# Reading a nanobody interface: notes on a helical site of a SWIM-type domain protein

The target is a SWIM-type domain-containing protein from Mortierellaceae, possibly one domain of a longer protein. The binder is a nanobody, a single antibody domain that meets its target through three loops (CDR1, CDR2 and CDR3) and some of the framework between them. Residues are numbered sequentially along each chain as shown, not by an antibody scheme.

Target sequence: MSQPHLPYTPRAVDALQALLNSVAEAGEFTDDYIMVLTTLCGQFGDLENTVVMGALRLLDMSDSVEKITAERSRRYLYKVRDIEMENMFYVCRPSQRYCSCGKFLQVLSSDAIVCEHVLAAQLTGALGALKESVVSDKDFLEHS

Starting nanobody: EVQLVESGGGLVQAGGSLRLSCVASGISLSGTLAAWYRQPPGNERDWVATIYGKLPLYADSVKGRFTVSRDNAKNTLYLQMNSLEPEDTATYYCWDNGNKIWGQGTLVTVSS

Structure prediction before any mutation:
């Protein structure tokens, strides 16, 4: 018998994606969305809300998240700024549950949340607020 | 005593409709995140819908067919299920995140 008093983590990815889709449809990130996001993240490993708060701080920063696309290959990645160190950036690939900050190594396969950088990229994308750059394939390798 | 009690389940033909109710006692559903989950026979419990304030969220498999709502005066969470399919057959559970409690479940059987 499955655990009746906790939601299953594989379905947490569905709930988070539904939240992101709803934010995208609304075009805004209201207090109700913040409360639901915080609750979902807590259910899935962010018990002290550190990942959510980090992502929200990144959303408040201008140009904190950039999507970089290679012109010919159409590969892409996200560059996400460090909250504290102005010239420090992380390479994020949300579909691969990867971030160069290294926190993905501690993430259980059942968790919906990787780190504040991946979450910030997902939220910024849902809001339509990504800074987007198209670079040569050679230059893309330098961002990797 | 704090509890959630689901009702409204039953046997229905494919294409039919049911409305499930979850009545809370000993707690208030107002201002909390509440949700519906379902457990198909022999499978794990799946998320169906969530409501917080006036914000509903739905699993892709039910979006457009199911509607979650809450009546704060009656302290009741609802799930209106339309265009039911045999794949919707499951025990449906109410969840209150504020108190971390489940209801006992109500069985929905959709026959083809």
């Amino acid at each position: 018998m499955s655990q009746p008093h906790l939601p299953y983590t594989p379905r947490a990815v569905d709930a988070l994606q539904a939240l992101l889709n709803s934010v995208a449809e609304a075009g805004e990130f209201t207090d109700d969305y913040i409360m639901v996001l915080t609750t979902l993240c807590g259910q899935f490993g962010d018990l002290e809300n550190t990942v959510v708060m980090g992502a929200l701080r990144l959303l408040d920063m201008s140009d904190s998240v950039e999507k970089i696309t290679a012109e010919r290959s159409r590969r892409y990645l996200y560059k996400v700024r460090d909250i504290e160190m102005e010239n420090m950036f992380y390479v994020c690939r949300p579909s691969q549950r990867y971030c160069s900050c290294g926190k993905f190594l501690q993430v259980l396969s059942s968790d919906a949340i990787v780190c504040e950088h991946v979450l910030a990229a997902q939220l910024t994308g849902a809001l339509g607020a990504l800074k987007e750059s198209v670079v040569s394939d050679k230059d893309f390798l330098e961002h990797s | 005593e704090v509890q959630l009690v689901e009702s409204g389940g039953g046997l229905v033909q494919a294409g039919g409709s049911l409305r499930l109710s979850c009545v809370a006692s000993g707690i208030s559903l107002s201002g909390t995140l509440a949700a519906w989950y379902r457990q198909p026979p022999g499978n794990e419990r799946d998320w169906v819908a969530t409501i917080y304030g006036k914000l509903p969220l739905y699993a892709d498999s039910v979006k457009g067919r199911f509607t979650v709502s809450r009546d704060n005066a009656k302290n009741t969470l609802y799930l209106q299920m339309n265009s039911l399919e045999p794949e919707d057959t499951a025990t449906y559970y109410c969840w209150d995140n504020g108190n971390k409690i489940w209801g006992q479940g109500t069985l929905v059987t959709v026959s083809s």

## The site and the starting contacts

The structures and the effects of the substitutions described here were all computed from models of the interface; no experiment stands behind them, and whether any of these nanobodies really binds is unknown.

The site is mostly helical. Target residues D32, Y33, M35, V36, T39 and Q43 lie along one stretch, with A15, A18, L19 and E25 on another and Y8 in a loop nearby. It is a mixed surface: greasy patches from M35, V36, L19 and the alanines, with acids at D14, D32 and E25.

In the starting model, CDR2 does much of the work. Binder Y52 lies against target D32, M35 and V36; binder L55 touches D32 and Y33; binder L57 meets L19. From CDR1, binder L33 rests on V36 and T39. From CDR3, binder N97 hydrogen-bonds to Q43. The framework adds W47 over D14, A15 and A18, a salt bridge from K63 to E25, E44 and R45 against Y8, and W102 near L6 and P7.

Each mutant below is compared with the baseline, the best design so far. A mutant replaces the baseline only if it is predicted to bind more tightly.

## The M35, V36 and T39 surface

Following Y52->N and W95->T, this binder is predicted to bind the target far less tightly. In the baseline, Y52 covers D32, M35 and V36, while W95 in CDR3 only grazes Q43. The model finds no trustworthy placement for the mutant, so its new contacts cannot be read. Asparagine is smaller and more polar than tyrosine, which probably suits M35 and V36 poorly, but the two substitutions are not separated. The baseline stays.

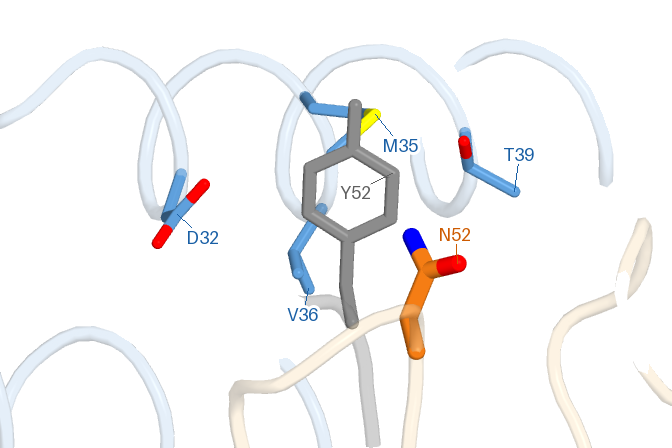
Close-up of Y52->N with target residues D32, M35, V36 and T39; the old side chain is gray, the new one orange and the target's residues blue. These views use one predicted model apiece and draw its polar contacts as dashes; the text counts only contacts that most of the models share.

For the L33->F, N97->D mutant, the predicted strength of binding shrinks. L33 had been resting on V36 and T39, and N97 had been hydrogen-bonded to Q43. Again the modelled mutant has no reliable placement. One substitution adds an aromatic ring and the other a negative charge; either could be at fault, and the pair cannot say which. The baseline is unchanged.

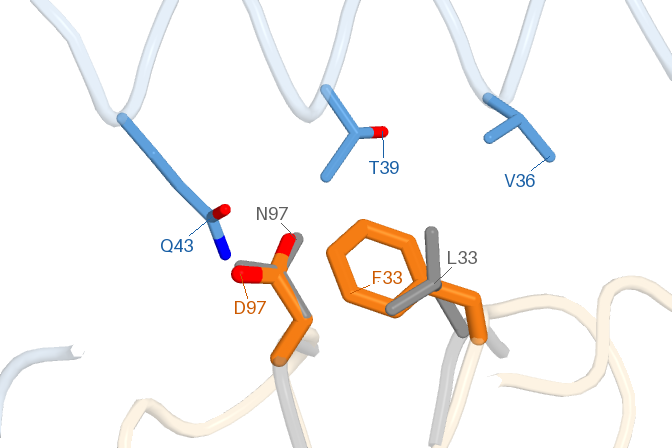
Close-up of L33->F and N97->D, with the mutant laid onto the earlier design's pose, near target residues V36, T39 and Q43.

L33->V likely makes the binder, relative to the baseline, a tighter binder, as far as the model can tell. The shorter valine keeps its contact with T39 but gives up the one leucine had with V36. The contact list therefore does not explain the gain; a less bulky side chain may simply fit better here. V33 is carried forward into the baseline.

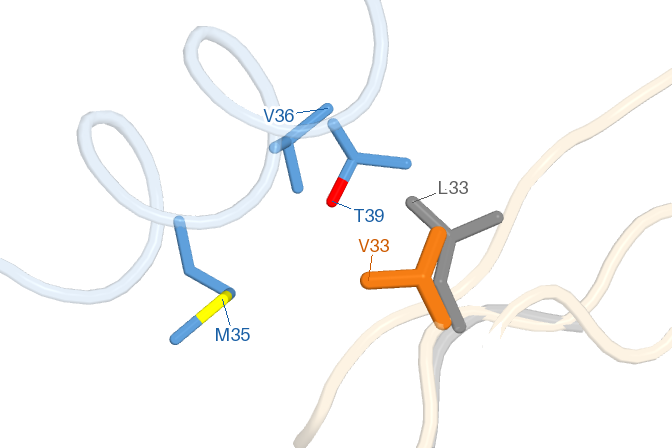
Close-up of L33->V with target residues M35, V36 and T39.

Predicted binding change for Y52->R with G53->N: essentially none. R52 still covers D32, M35 and V36, and its positive charge now forms a salt bridge with D32. N53, where glycine had no steady contact, hydrogen-bonds to D32 and lies against it. V33 also regains V36. On paper this is a richer interface, yet the prediction does not improve, and the contacts do not show what offsets the additions. The baseline keeps Y52 and G53.

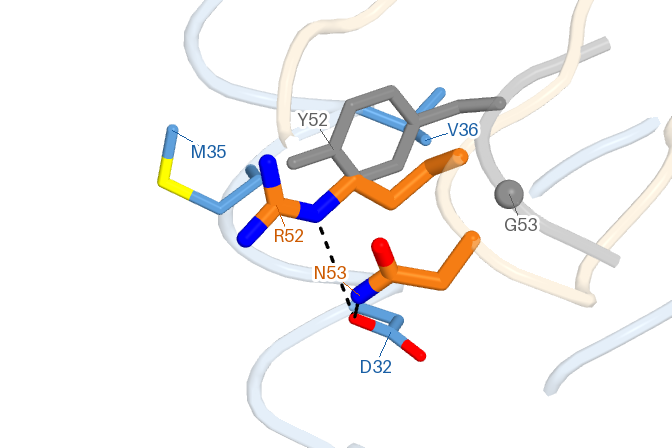
Close-up of Y52->R and G53->N with target residues D32, M35 and V36.

Following Y52->H and Y58->F, this binder is predicted to bind the target less tightly. H52 hydrogen-bonds to D32 and still meets M35, but contact with V36 is gone. At position 58 the side chain only grazes A18, before and after. The smaller, more polar histidine ring probably covers the greasy surface less well, though the paired substitution leaves some doubt. The baseline stays.

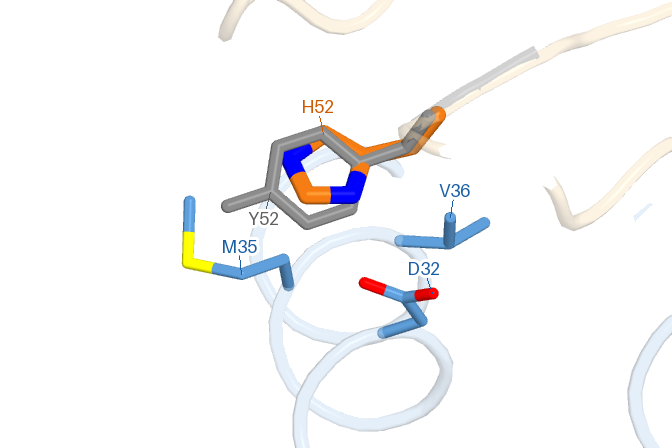
Close-up of Y52->H with target residues D32, M35 and V36.

## The CDR2 leucines and the neighbouring turn

For the L55->G, L57->R mutant, the predicted strength of binding shrinks by a large margin. L55 had touched D32 and Y33, and L57 had sat on L19. The mutant has no dependable modelled pose. Glycine removes one greasy side chain, and arginine puts a charge where another had met a leucine; losing both together is a likely reason, but neither can be blamed alone. The baseline is kept.

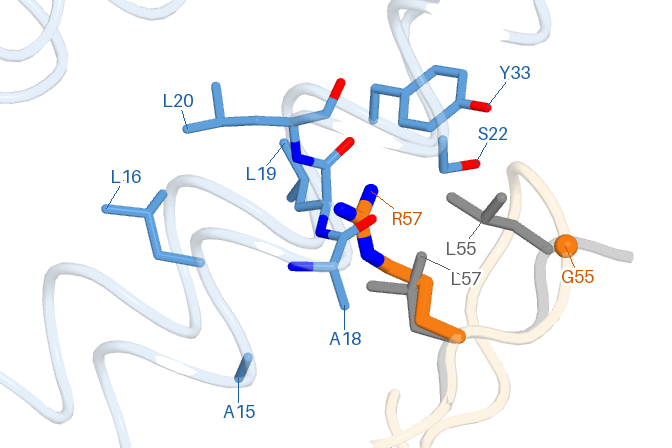
Close-up of L57->R and L55->G, with the mutant laid onto the earlier design's pose, near target residues A15, L16, A18, L19, L20, S22 and Y33.

G53->N with P56->I likely makes the binder, relative to the baseline, a tighter binder by prediction. N53 hydrogen-bonds to D32 and rests against it, whereas I56, like the proline before it, has no steady contact. Elsewhere L55 gains V36, L57 gains A18 and N97 gains a hydrogen bond to T39, while W102 loses L6. The polar contact with D32 may help, but the two substitutions arrive together and the credit cannot be divided. Both N53 and I56 join V33 in the baseline.

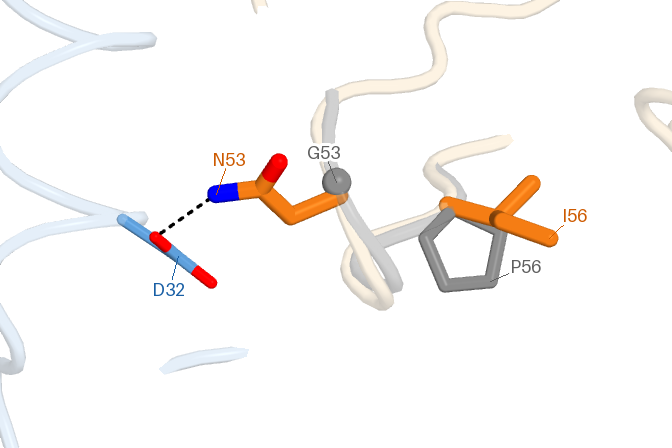
Close-up of G53->N and P56->I with target residue D32.

Predicted binding change for N53->T with L55->P: a decrease. T53 comes only marginally near D32, without asparagine's hydrogen bond. P55 keeps Y33 and V36 but loses D32, while W95 picks up Q43. The weakened contact with D32 at both positions is a plausible reason, though the pair does not show which change matters more. The baseline keeps N53 and L55.

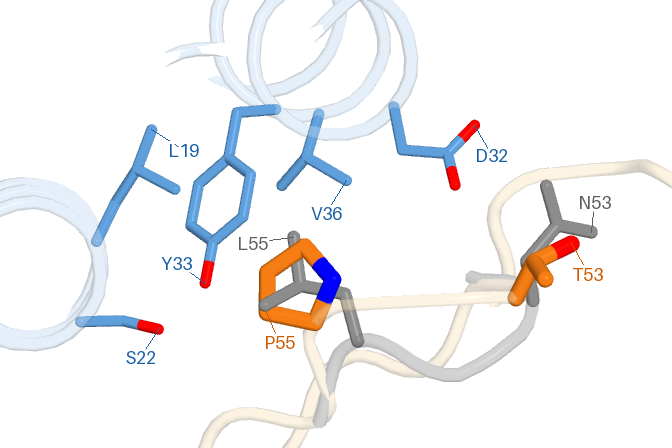
Close-up of L55->P and N53->T with target residues L19, S22, D32, Y33 and V36.

## The CDR1 edge and the tyrosine over D32

Following T32->N, this binder is predicted to bind the target about as tightly as the baseline. This CDR1 residue has no steady target contact as threonine or as asparagine. Exchanging one small polar side chain for another away from the contacts would be expected to matter little. The baseline is unchanged.

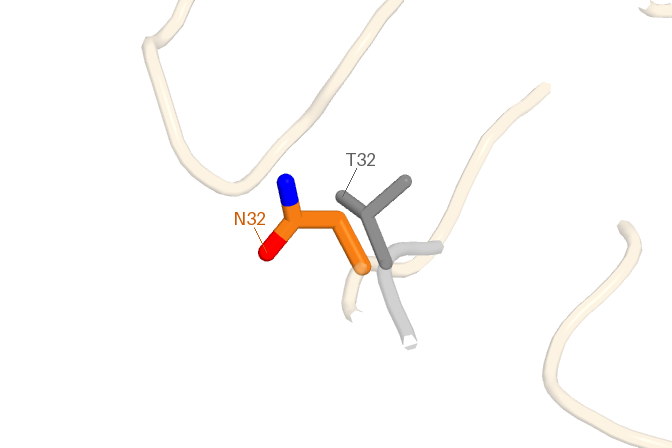
Close-up of T32->N, where no target residue is close enough to be drawn.

For the Y52->F mutant, the predicted strength of binding persists. Phenylalanine lies against D32, M35 and V36 just as tyrosine did. The two differ only by a hydroxyl group, so the aromatic ring seems to be what counts here, not the hydroxyl. With no clear gain, Y52 remains in the baseline.

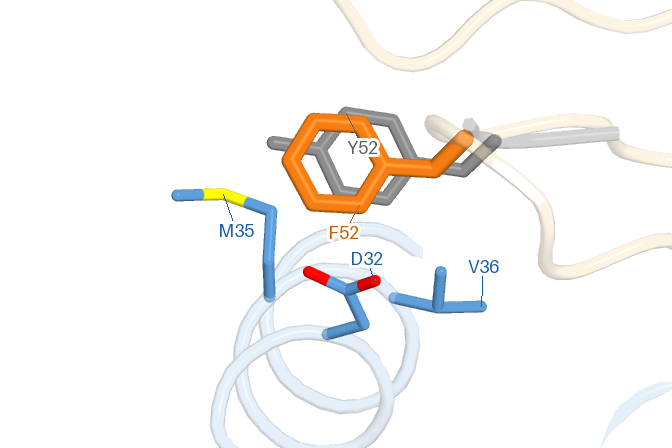
Close-up of Y52->F with target residues D32, M35 and V36.

Y52->E with N97->L likely makes the binder, relative to the baseline, a looser binder by prediction. E52 still reaches D32, M35 and V36, but it brings a negative charge close to the negative D32. L97 touches T39 and Q43 but gives up asparagine's hydrogen bond to T39, and N53 no longer rests against D32. Repulsion between like charges is a likely contributor, though the loss at position 97 may share the blame. The baseline stays.

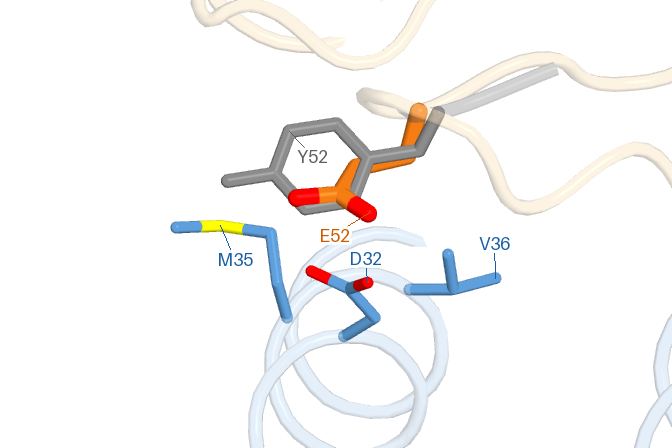
Close-up of Y52->E with target residues D32, M35 and V36.

## Position 55 and the residues around the loops

Predicted binding change for L55->Q: a large decrease. This is a single substitution, so the effect belongs to position 55. Leucine touches D32, Y33 and V36; glutamine keeps only Y33, adding a hydrogen bond to it. That new bond does not make up for the rest, probably because a polar side chain is a poor replacement for a greasy one here. L55 stays in the baseline.

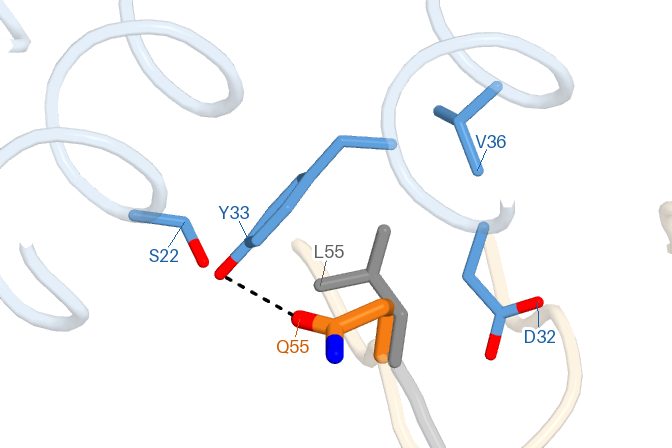
Close-up of L55->Q with target residues S22, D32, Y33 and V36.

Following L29->I and S30->E, this binder is predicted to bind the target about as tightly as the baseline. Neither CDR1 position has a steady target contact before or after. W95 and W102 both gain contact with L6 in the model, yet the prediction does not move. Distance from the target probably explains why even a new charge at position 30 has little effect. The baseline is unchanged.

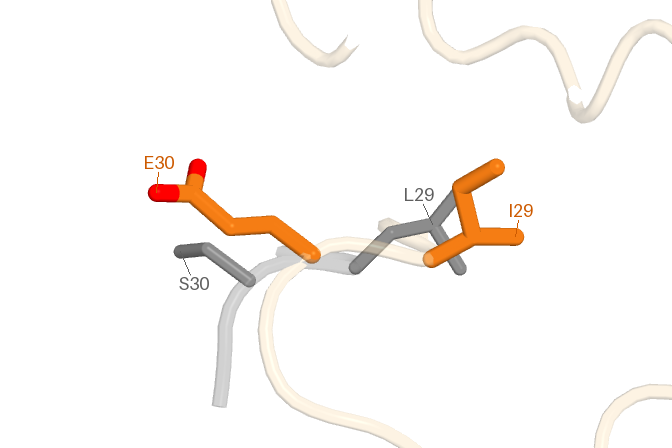
Close-up of L29->I and S30->E, where no target residue is close enough to be drawn.

For the L55->F mutant, the predicted strength of binding shrinks greatly. F55 still meets Y33 and V36 but not D32, and the whole pose shifts. N53 loses both its hydrogen bond and its packing with D32, E44 comes near the like-charged D111, and W95 gains Q43. Phenylalanine is as greasy as leucine but bulkier, so size is the likelier problem. The baseline keeps L55.

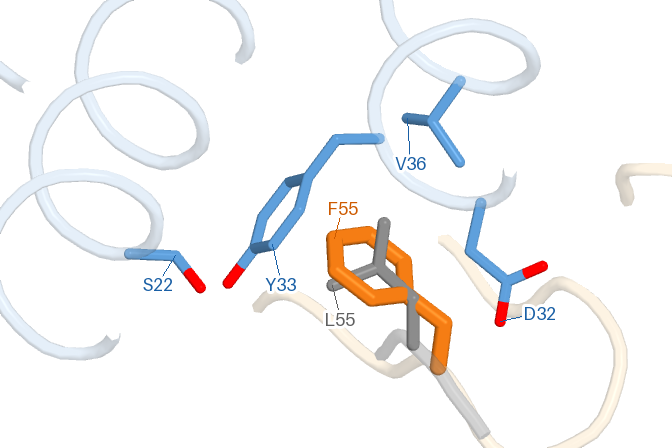
Close-up of L55->F with target residues S22, D32, Y33 and V36.

Y58->E likely makes the binder, relative to the baseline, neither tighter nor looser, according to the prediction. The side chain only skirts A18, whether tyrosine or glutamate. With so little contact at stake, even a change from an aromatic ring to a negative charge appears to be tolerated. The baseline stays.

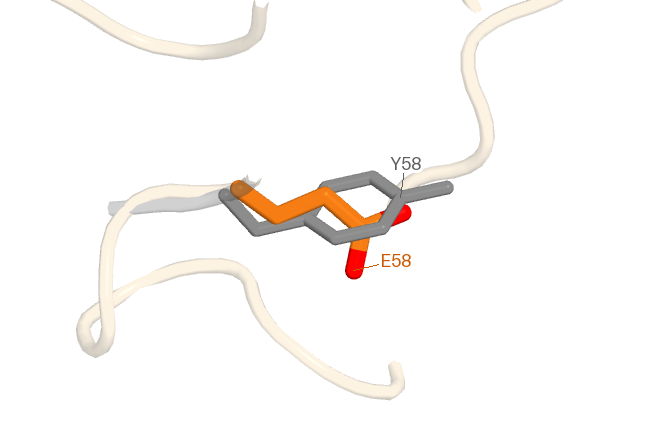
Close-up of Y58->E, where no target residue is close enough to be drawn.

Predicted binding change for L55->Q with L57->I: a large decrease. L57 had been resting on A18 and L19, and L55 on D32, Y33 and V36, but the mutant has no reliable placement to compare. L55->Q alone already gave a large predicted loss, so this pair says little about isoleucine at 57. The baseline is kept.

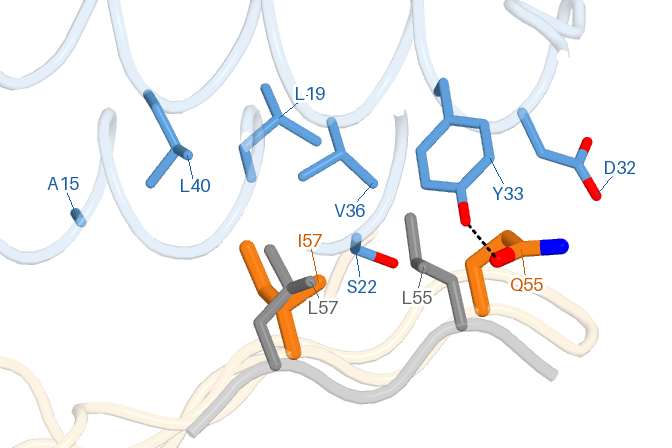
Close-up of L57->I and L55->Q with target residues A15, L19, S22, D32, Y33, V36 and L40.

Following L55->V, this binder is predicted to bind the target about as tightly as the baseline. Valine keeps all three of leucine's contacts, with D32, Y33 and V36, and V33 also gains V36. A slightly smaller greasy side chain seems to serve here as well as leucine. L55 remains.

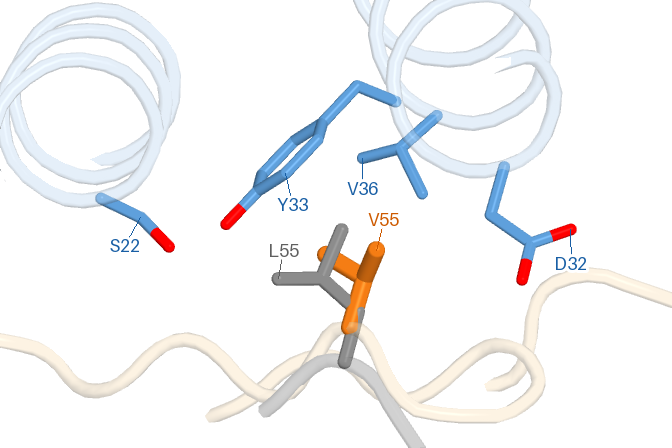
Close-up of L55->V with target residues S22, D32, Y33 and V36.

## The final design

The best design is therefore the baseline carrying L33->V, G53->N and P56->I. It is predicted to bind far more tightly than the starting nanobody, although the model is only moderately confident of its interface.

Final nanobody: EVQLVESGGGLVQAGGSLRLSCVASGISLSGTVAAWYRQPPGNERDWVATIYNKLILYADSVKGRFTVSRDNAKNTLYLQMNSLEPEDTATYYCWDNGNKIWGQGTLVTVSS

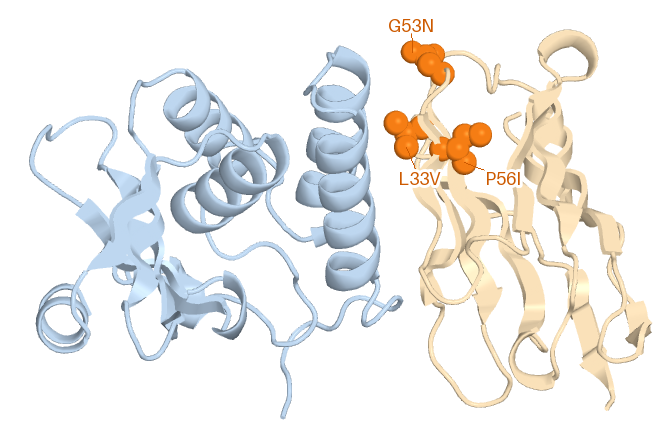
The whole final complex, with the target pale blue, the binder pale orange and the side chains that differ from the start shown as orange spheres.

## What this target wants from a binder

The predictions favor a CDR2 that sets greasy side chains on the helices and a polar one beside D32. At binder position 55, a medium-sized aliphatic residue, leucine or valine, suits D32, Y33 and V36. Glutamine and phenylalanine each bring large predicted losses on their own, so both polarity and excess bulk are best avoided; glycine and proline also fared badly, but only in pairs. Position 57 has leucine on A18 and L19, and since its substitutes were tried only alongside changes at 55, keeping leucine is caution more than proof.

At position 52, an aromatic ring over D32, M35 and V36 is favored, with tyrosine and phenylalanine equivalent. Arginine is tolerated when paired with N53, while asparagine, histidine and glutamate appear only in weaker pairs. A negative charge facing D32 is a sensible thing to avoid. At position 53, asparagine offers D32 a hydrogen bond and belongs to the best design, but its benefit was never separated from that of I56, which itself makes no steady contact.

At position 33, valine is favored over leucine against T39, and phenylalanine looks unpromising, though it was tested only with N97->D. Asparagine at 97 is worth keeping for its hydrogen bond to T39, with the same caution, because its replacements also came in pairs. W47 on D14, A15 and A18, R45 on Y8, and the K63 salt bridge with E25 complete the modelled interface; none was varied, so their importance is inferred from contacts alone.

Positions 29, 30, 32 and 58 lie at or beyond the edge of the contacts, and the changes tried there without a partner at the interface leave predicted binding about the same. They offer freedom to adjust other properties, but little leverage on binding.